Target, a DUF3718 domain-containing protein from an unclassified Aliiglaciecola (possibly a single domain of it): MIRKLFIILTFVMINVFYASNAKGDINTALNSLCAIVASDDYSNLQQKLTEMRTQYRLKLQHYYDGISCGGQSLIRTALLNEAHHTAQLLMKNLPKSKLTAPERDGKTLRQWINEKNLMGTPSSDVLSNQL

Starting nanobody (VHH): QVQLQESGGGLVQAGGSLRLSCAASGTTDVVIRMGWYRQAPGKEREFVAAIYNGGNIDYADSVKGRFTISRDNAKNTVYLQMNSLKPEDTAVYYCAVIVIDPDEPVLLEYWGQGTQVTVSS

In silico complex, binder last:
Amino acid sequence: MIRKLFIILTFVMINVFYASNAKGDINTALNSLCAIVASDDYSNLQQKLTEMRTQYRLKLQHYYDGISCGGQSLIRTALLNEAHHTAQLLMKNLPKSKLTAPERDGKTLRQWINEKNLMGTPSSDVLSNQL
Amino acid sequence: QVQLQESGGGLVQAGGSLRLSCAASGTTDVVIRMGWYRQAPGKEREFVAAIYNGGNIDYADSVKGRFTISRDNAKNTVYLQMNSLKPEDTAVYYCAVIVIDPDEPVLLEYWGQGTQVTVSS
């Protein structure tokens, strides 16, 4: 009786568990983005952006606003870490309208750069070159 | 805890039309995509169409020009208008909604129970 019930539960659990694992895989890809961006890992970032696009049909613009790295957007995280290559790749993968729009705190990237005294740095030059 | 209510499936003759609806309730998270997938007997689930926040739309090649996805933001409802239906469109159609938690980079994907679409020749 217990063994037969376990087999039935295992079969149902396998199907349900597999569906839940698909959600877990996408979250694993997202959870690594903050560290990849902060470390200026251009190659890995490019791979992750491609994975999101091909496997999940999600472009960066679709999830960019939903990602927080210690309270900062992905681009702000790159700029704070002087991660110029990942900053450039992120900006190239966003429409210009996203780059000029207020982020979650109501500040544009340009406004935020001014407040952090990053004007005239390589980081601020990356944004200017993309606009 | 998103809940999805699907409707609009059924039996239709080839060349006919159906309109599927999926109403989403129970979330304050950011909805980033609402869409449709389908699964025919003996086949893997395949993408059909999606509408993203901001209004971008994506279609599978097999349905372009015949299917139209739309969204009513006030009702938090996505629609799939299916025209010129073919027997190969016969499948269970699933609504899928993706939300994101803005404070933790966690995507949550919710699926409807599915609605049968059967296209007879």

The site combines helices and loops of the target. At one end, the binder's CDR2 places Y52 against target L58 and H62, with a hydrogen bond to the backbone of target R57. That arginine also forms a salt bridge with binder D58 and rests against framework F47. In CDR1, I32 contacts target L58, and R33 hydrogen-bonds to the backbone of target Y56. CDR3 covers a more nonpolar patch, with I100, P105 and L107 lying over target G66, I67, I26 and L30.

Numbering is sequential along each chain and follows no antibody scheme. All structures and binding effects here are computed with a model, not measured.

## Variant 1: Y52D

With Y52D in CDR2, predicted affinity falls sharply. The tyrosine provides both packing against target L58 and H62 and a hydrogen bond to the target R57 backbone, while the aspartate variant cannot be placed reliably. A short, charged side chain is probably a poor substitute for the ring.

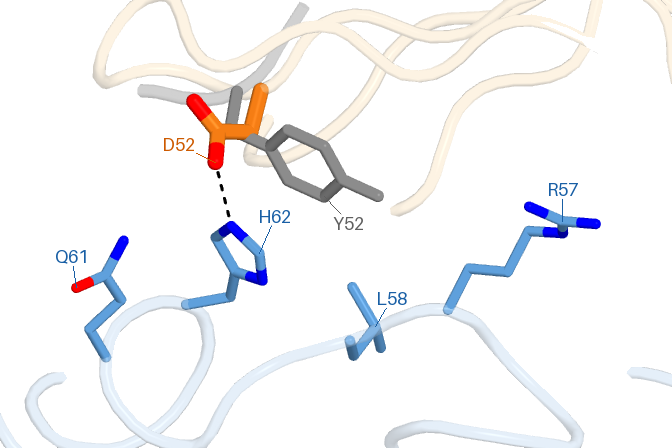
Y52D beside target R57, L58, Q61 and H62, with the old side chain in gray, the new one in orange and target residues in blue. These views use one predicted model apiece and draw its polar contacts as dashes; the discussion ignores those that don't recur across predictions.

## Variant 2: Y52L, N56T, D58G

Combining Y52L, N56T and D58G in CDR2 is computed to be strongly unfavorable. The set removes the tyrosine ring, an asparagine that grazes target Q61, and the charge that pairs with target R57. No dependable binding geometry emerges, and the loss cannot be assigned to one substitution.

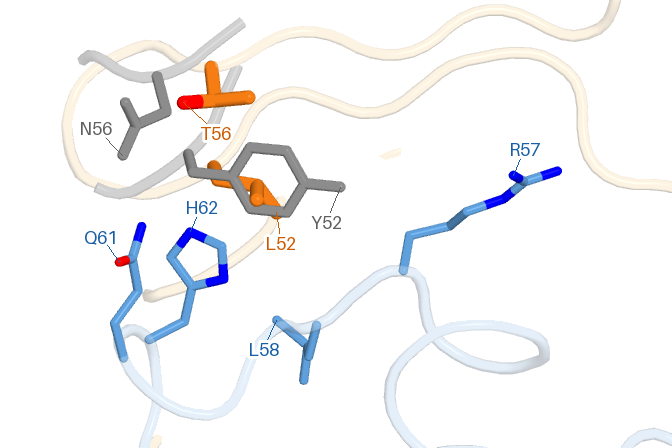
Y52L and N56T near target R57, L58, Q61 and H62.

## Variant 3: I100F

The CDR3 substitution I100F is predicted to destabilize the complex. Isoleucine lies against target G66, essentially a backbone surface. A larger, rigid ring may fit poorly there, although the modelled arrangement is too uncertain to show a clash.

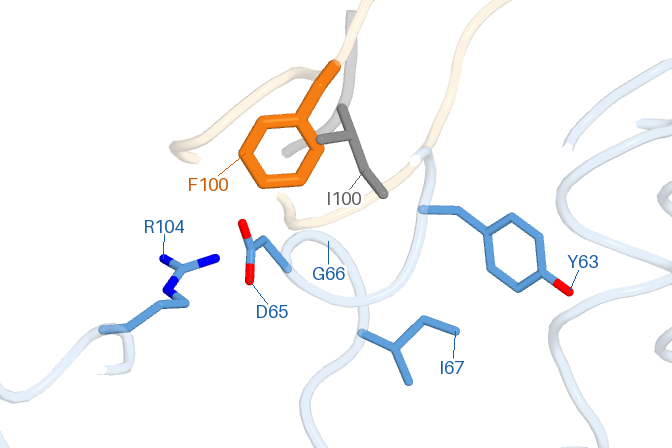
I100F among target Y63, D65, G66, I67 and R104.

## Variant 4: N56D

With N56D in CDR2, predicted affinity rises. The asparagine only brushes target Q61, whereas the aspartate hydrogen-bonds to target Q61 and H62 as the binder repositions. The side chains are nearly the same size, so the gain plausibly comes from the carboxylate being a stronger hydrogen-bond acceptor. N56D is carried forward in the best design so far.

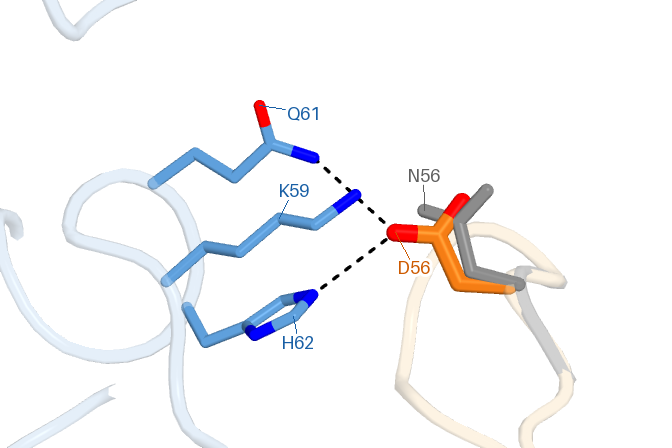
N56D with target K59, Q61 and H62, the old binder overlaid on the new pose.

## Variant 5: I32D, R33I, Y52N

Together, I32D and R33I in CDR1 and Y52N in CDR2 are predicted to destabilize the complex severely. In the best design so far, I32 only skims target L58 and H62, but R33 and Y52 hydrogen-bond to the target backbone at Y56 and R57, respectively. Losing both anchors could explain why the variant finds no convincing placement, though the new charge at 32 may contribute.

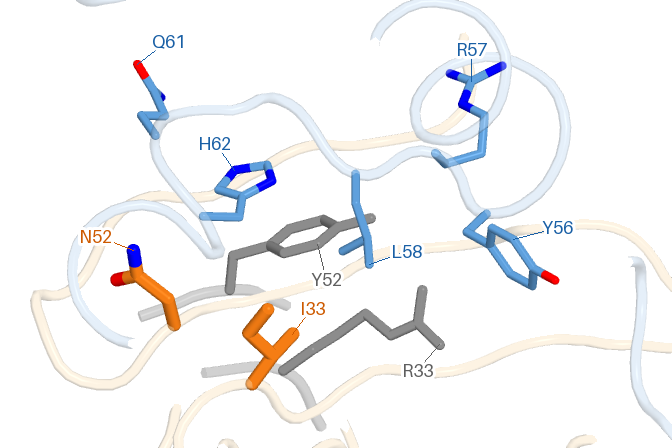
Y52N and R33I beside target Y56, R57, L58, Q61 and H62.

## Variant 6: Y52D, V99T, D101N

Y52D in CDR2, now accompanied by V99T and D101N in CDR3, is computed to be unfavorable. In a shifted pose, D52 contacts target H62 and hydrogen-bonds to it and to target Q61, but lacks the tyrosine's contacts with target R57 and L58. Binder position 99 has no consistent partner before or after, and 101 loses a marginal contact with target G66.

Elsewhere, binder D56 gains a salt bridge to target K59 but loses its bond to target H62, while R33 and P105 give up target Y56 and I67. The new contacts apparently do not repay the lost ones.

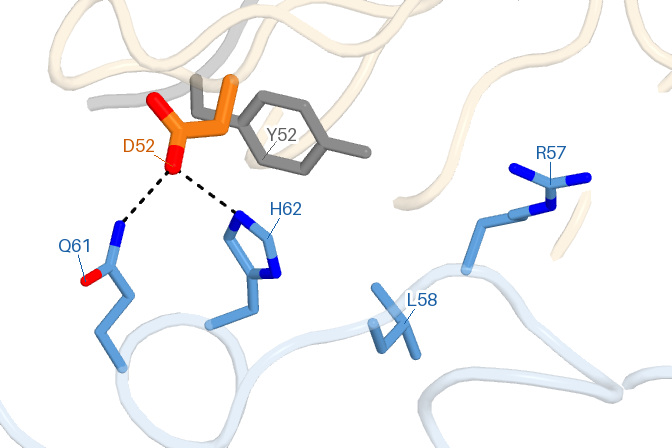
Y52D with target R57, L58, Q61 and H62.

## Variant 7: I32L

Predicted affinity falls with I32L in CDR1. Isoleucine lightly contacts target L58 and H62, and leucine keeps only the latter as the binder moves. Such faint contacts do not explain the result, though the altered branching might affect loop shape.

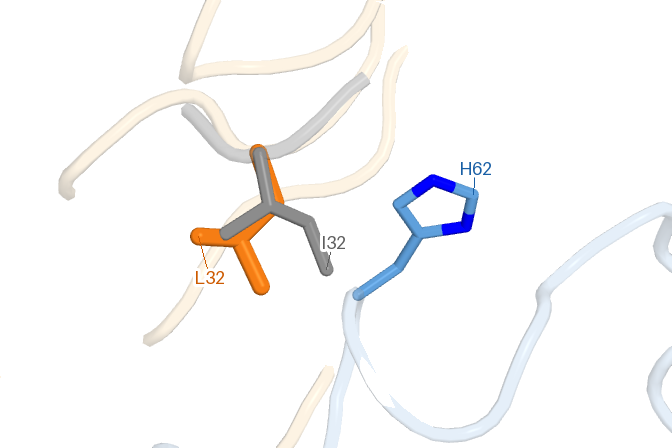
I32L next to target H62, the old binder superimposed on the new pose.

## Variant 8: D58P

D58P in CDR2 is predicted to destabilize the complex. The salt bridge to target R57 disappears, and proline makes no lasting contact in its place. As the pose changes, binder F47 loses target R57, and R33 and Y52 lose their hydrogen bonds to the target backbone. New contacts from binder V30, I32 and D56 seem insufficient to compensate.

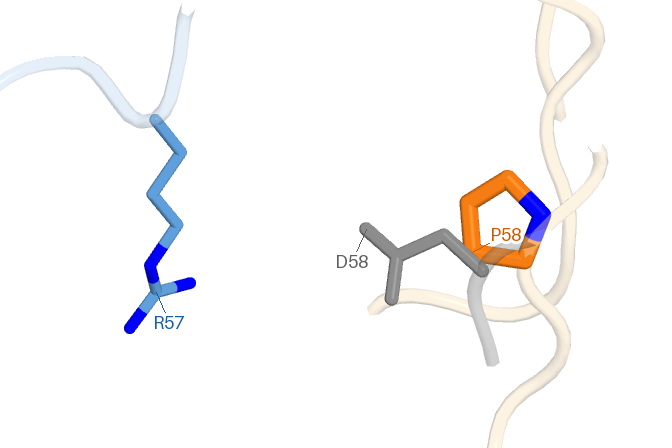
D58P beside target R57.

## Variant 9: D58S

D58S, at the same CDR2 position, is computed to be strongly unfavorable. Serine cannot replace the salt bridge to target R57, and the model no longer settles on a binding mode. Since both serine and proline do worse than aspartate, the missing charge is a likelier common cause than proline's rigidity.

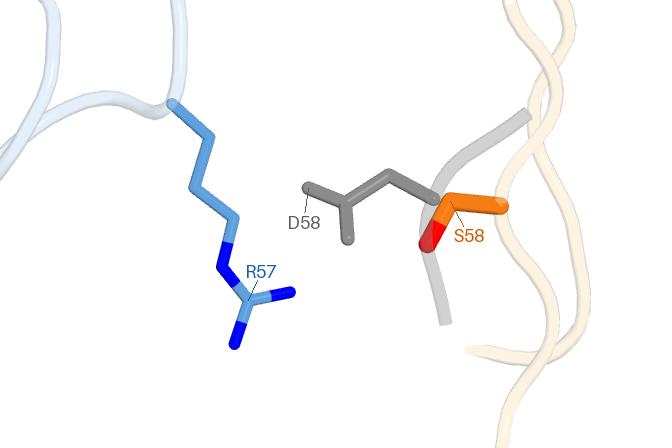
D58S beside target R57.

## Variant 10: V30K, Y52H, L107M

Making V30K in CDR1, Y52H in CDR2 and L107M in CDR3 is predicted to stabilize the complex. In the adjusted pose, M107 keeps leucine's packing against target I26 and L30 and also reaches target M52, L58 and Y63, though the backbone hydrogen bond to target N27 is absent. Methionine's long, flexible chain may suit this hydrophobic patch.

Binder H52 rests against target H62 and hydrogen-bonds to it, giving up target R57 and L58, while K30, like the valine, has no regular partner. Binder R33 picks up target L58, and I100 picks up target Y63. The individual effects are not separated, and all three substitutions are carried forward.

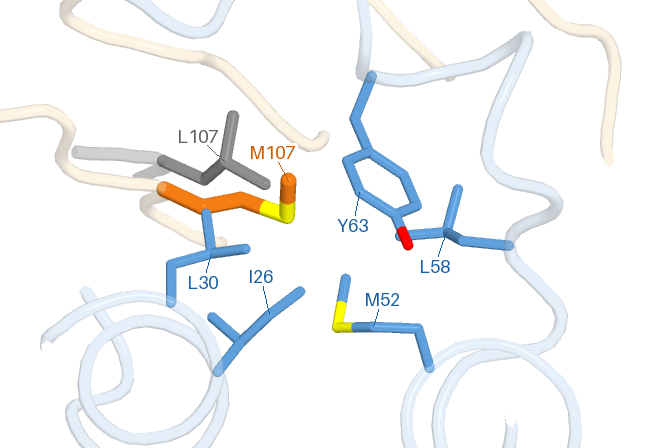
L107M among target I26, L30, M52, L58 and Y63, the old binder overlaid on the new pose.

## Variant 11: R33L, H52N, L108N

Predicted affinity falls steeply with R33L in CDR1, H52N in CDR2 and L108N in CDR3. R33 hydrogen-bonds to the target backbone at Y56 and R57, which a leucine side chain cannot do, and asparagine at 52 lacks the ring that lies against target H62. Binder L108 has no persistent contact to lose. The first two substitutions are thus the likelier causes, but there is no trustworthy structure to check.

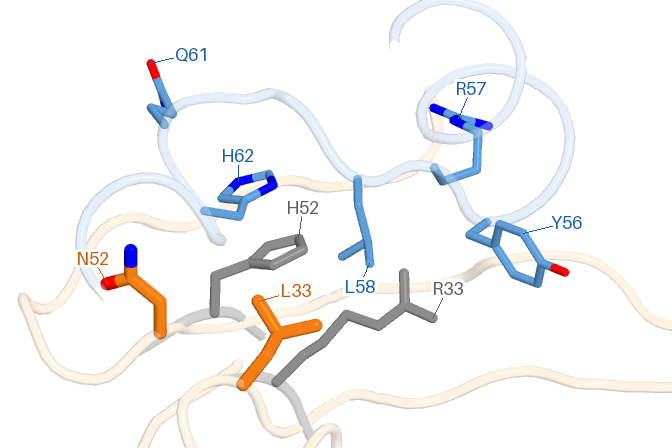
R33L and H52N near target Y56, R57, L58, Q61 and H62.

## Variant 12: G54D, E109R

The pairing of G54D in CDR2 with E109R in CDR3 is computed to be favorable. D54 hydrogen-bonds to target Q61, where glycine has no stable contact. E109 merely grazes target N21 and K23, whereas R109 forms a salt bridge and a backbone-to-backbone hydrogen bond with target D25.

Binder D56 also gains a salt bridge to target K59 and I100 reaches target L30, while V106 leaves target N27. Better charge complementarity is a reasonable explanation, though neither substitution is tested alone. Both join the best design so far.

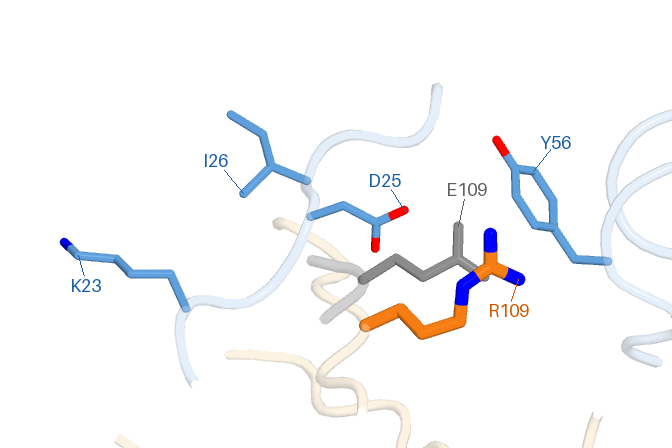
E109R with target K23, D25, I26 and Y56.

## Variant 13: H52L, D54T, L108M

With H52L and D54T in CDR2 and L108M in CDR3, predicted affinity falls. L52 still touches target H62 but cannot hydrogen-bond to it, and T54 trades the bond to target Q61 for packing against target H62. Binder L108, by now in contact with target I26, gives way to a methionine that only skims target N27.

Binder D56 gains a bond to target Q61 but loses its salt bridge, and R33 loses its bond to target R57. Overall, the polar network appears thinner.

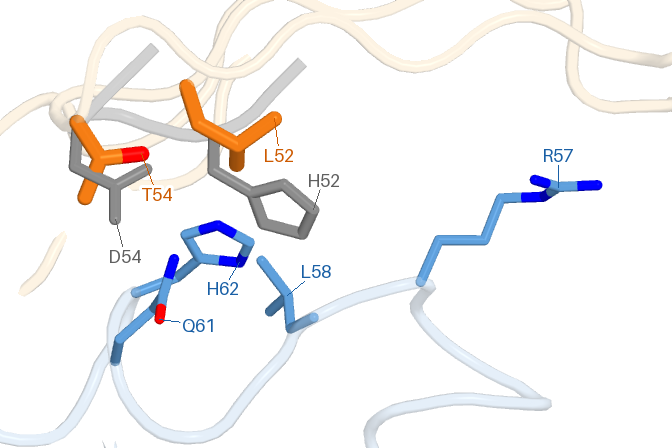
H52L and D54T beside target R57, L58, Q61 and H62.

## Variant 14: H52D

On its own, H52D in CDR2 is computed to be unfavorable. Aspartate keeps both the packing and the hydrogen bond with target H62, so the explanation probably lies elsewhere. The binder shifts, with I32 leaving target Y63 and R33 leaving the backbone of target Y56 and R57, both in favor of target H62. A ring at 52 may help keep CDR1 in register.

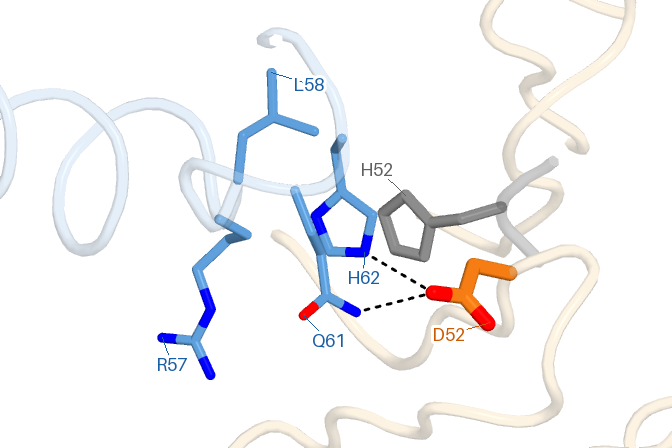
H52D near target R57, L58, Q61 and H62.

## Variant 15: H52D, M107L

H52D in CDR2 together with the CDR3 reversion M107L is predicted to destabilize the complex. D52 again holds target H62, and CDR1 rearranges as before. In the best design so far, M107 contacts target T28, L30, M52, Y56 and L58. Leucine instead meets target I26, L30, Y63 and G66, and both make a backbone hydrogen bond with target N27. Because H52D is already unfavorable alone, the cost of the reversion, if any, is unclear.

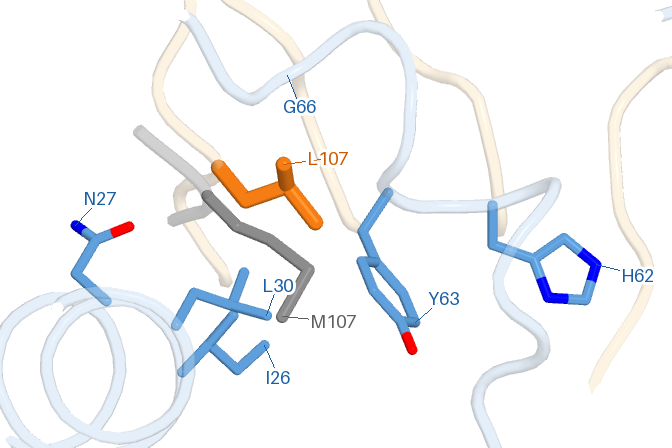
M107L among target I26, N27, L30, H62, Y63 and G66, the old binder superimposed on the new pose.

## What the predictions favor

The best design overall is variant 12: QVQLQESGGGLVQAGGSLRLSCAASGTTDKVIRMGWYRQAPGKEREFVAAIHNDGDIDYADSVKGRFTISRDNAKNTVYLQMNSLKPEDTAVYYCAVIVIDPDEPVMLRYWGQGTQVTVSS

It carries V30K, Y52H, G54D, N56D, L107M and E109R. Its predicted binding is much better than that of the starting design, with moderate confidence in the modelled interface.

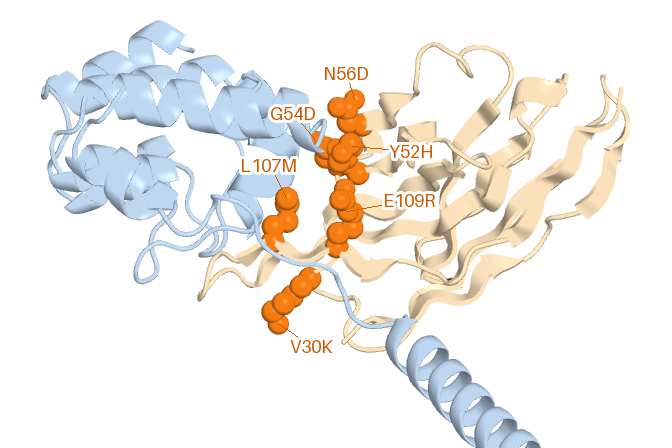
The whole final complex, with the target in pale blue, the binder in pale orange and side chains that differ from the start as orange spheres.

The predictions favor an acidic CDR2 facing the target's basic and polar stretch. Binder D58 pairs with target R57, D56 with target K59 and H62, and D54 with target Q61. Single substitutions support the aspartates at 56 and 58. Binder position 52 does best with a ring that can also hydrogen-bond, either tyrosine or histidine, and R33 appears valuable for gripping the target backbone.

In CDR3, the favored arrangement puts nonpolar I100, P105 and M107 around target L30, with R109 opposite target D25. H52, D54, M107 and R109 all arrive in combinations, so their individual advantages over the starting residues remain inferences, and K30 has no evident interface role.

The predictions argue against removing the charge at binder position 58, putting aspartate at 52, enlarging I100 to phenylalanine, or assuming that leucine can stand in for I32. They also disfavor changes that pull R33 off the target backbone, even when new contacts form elsewhere.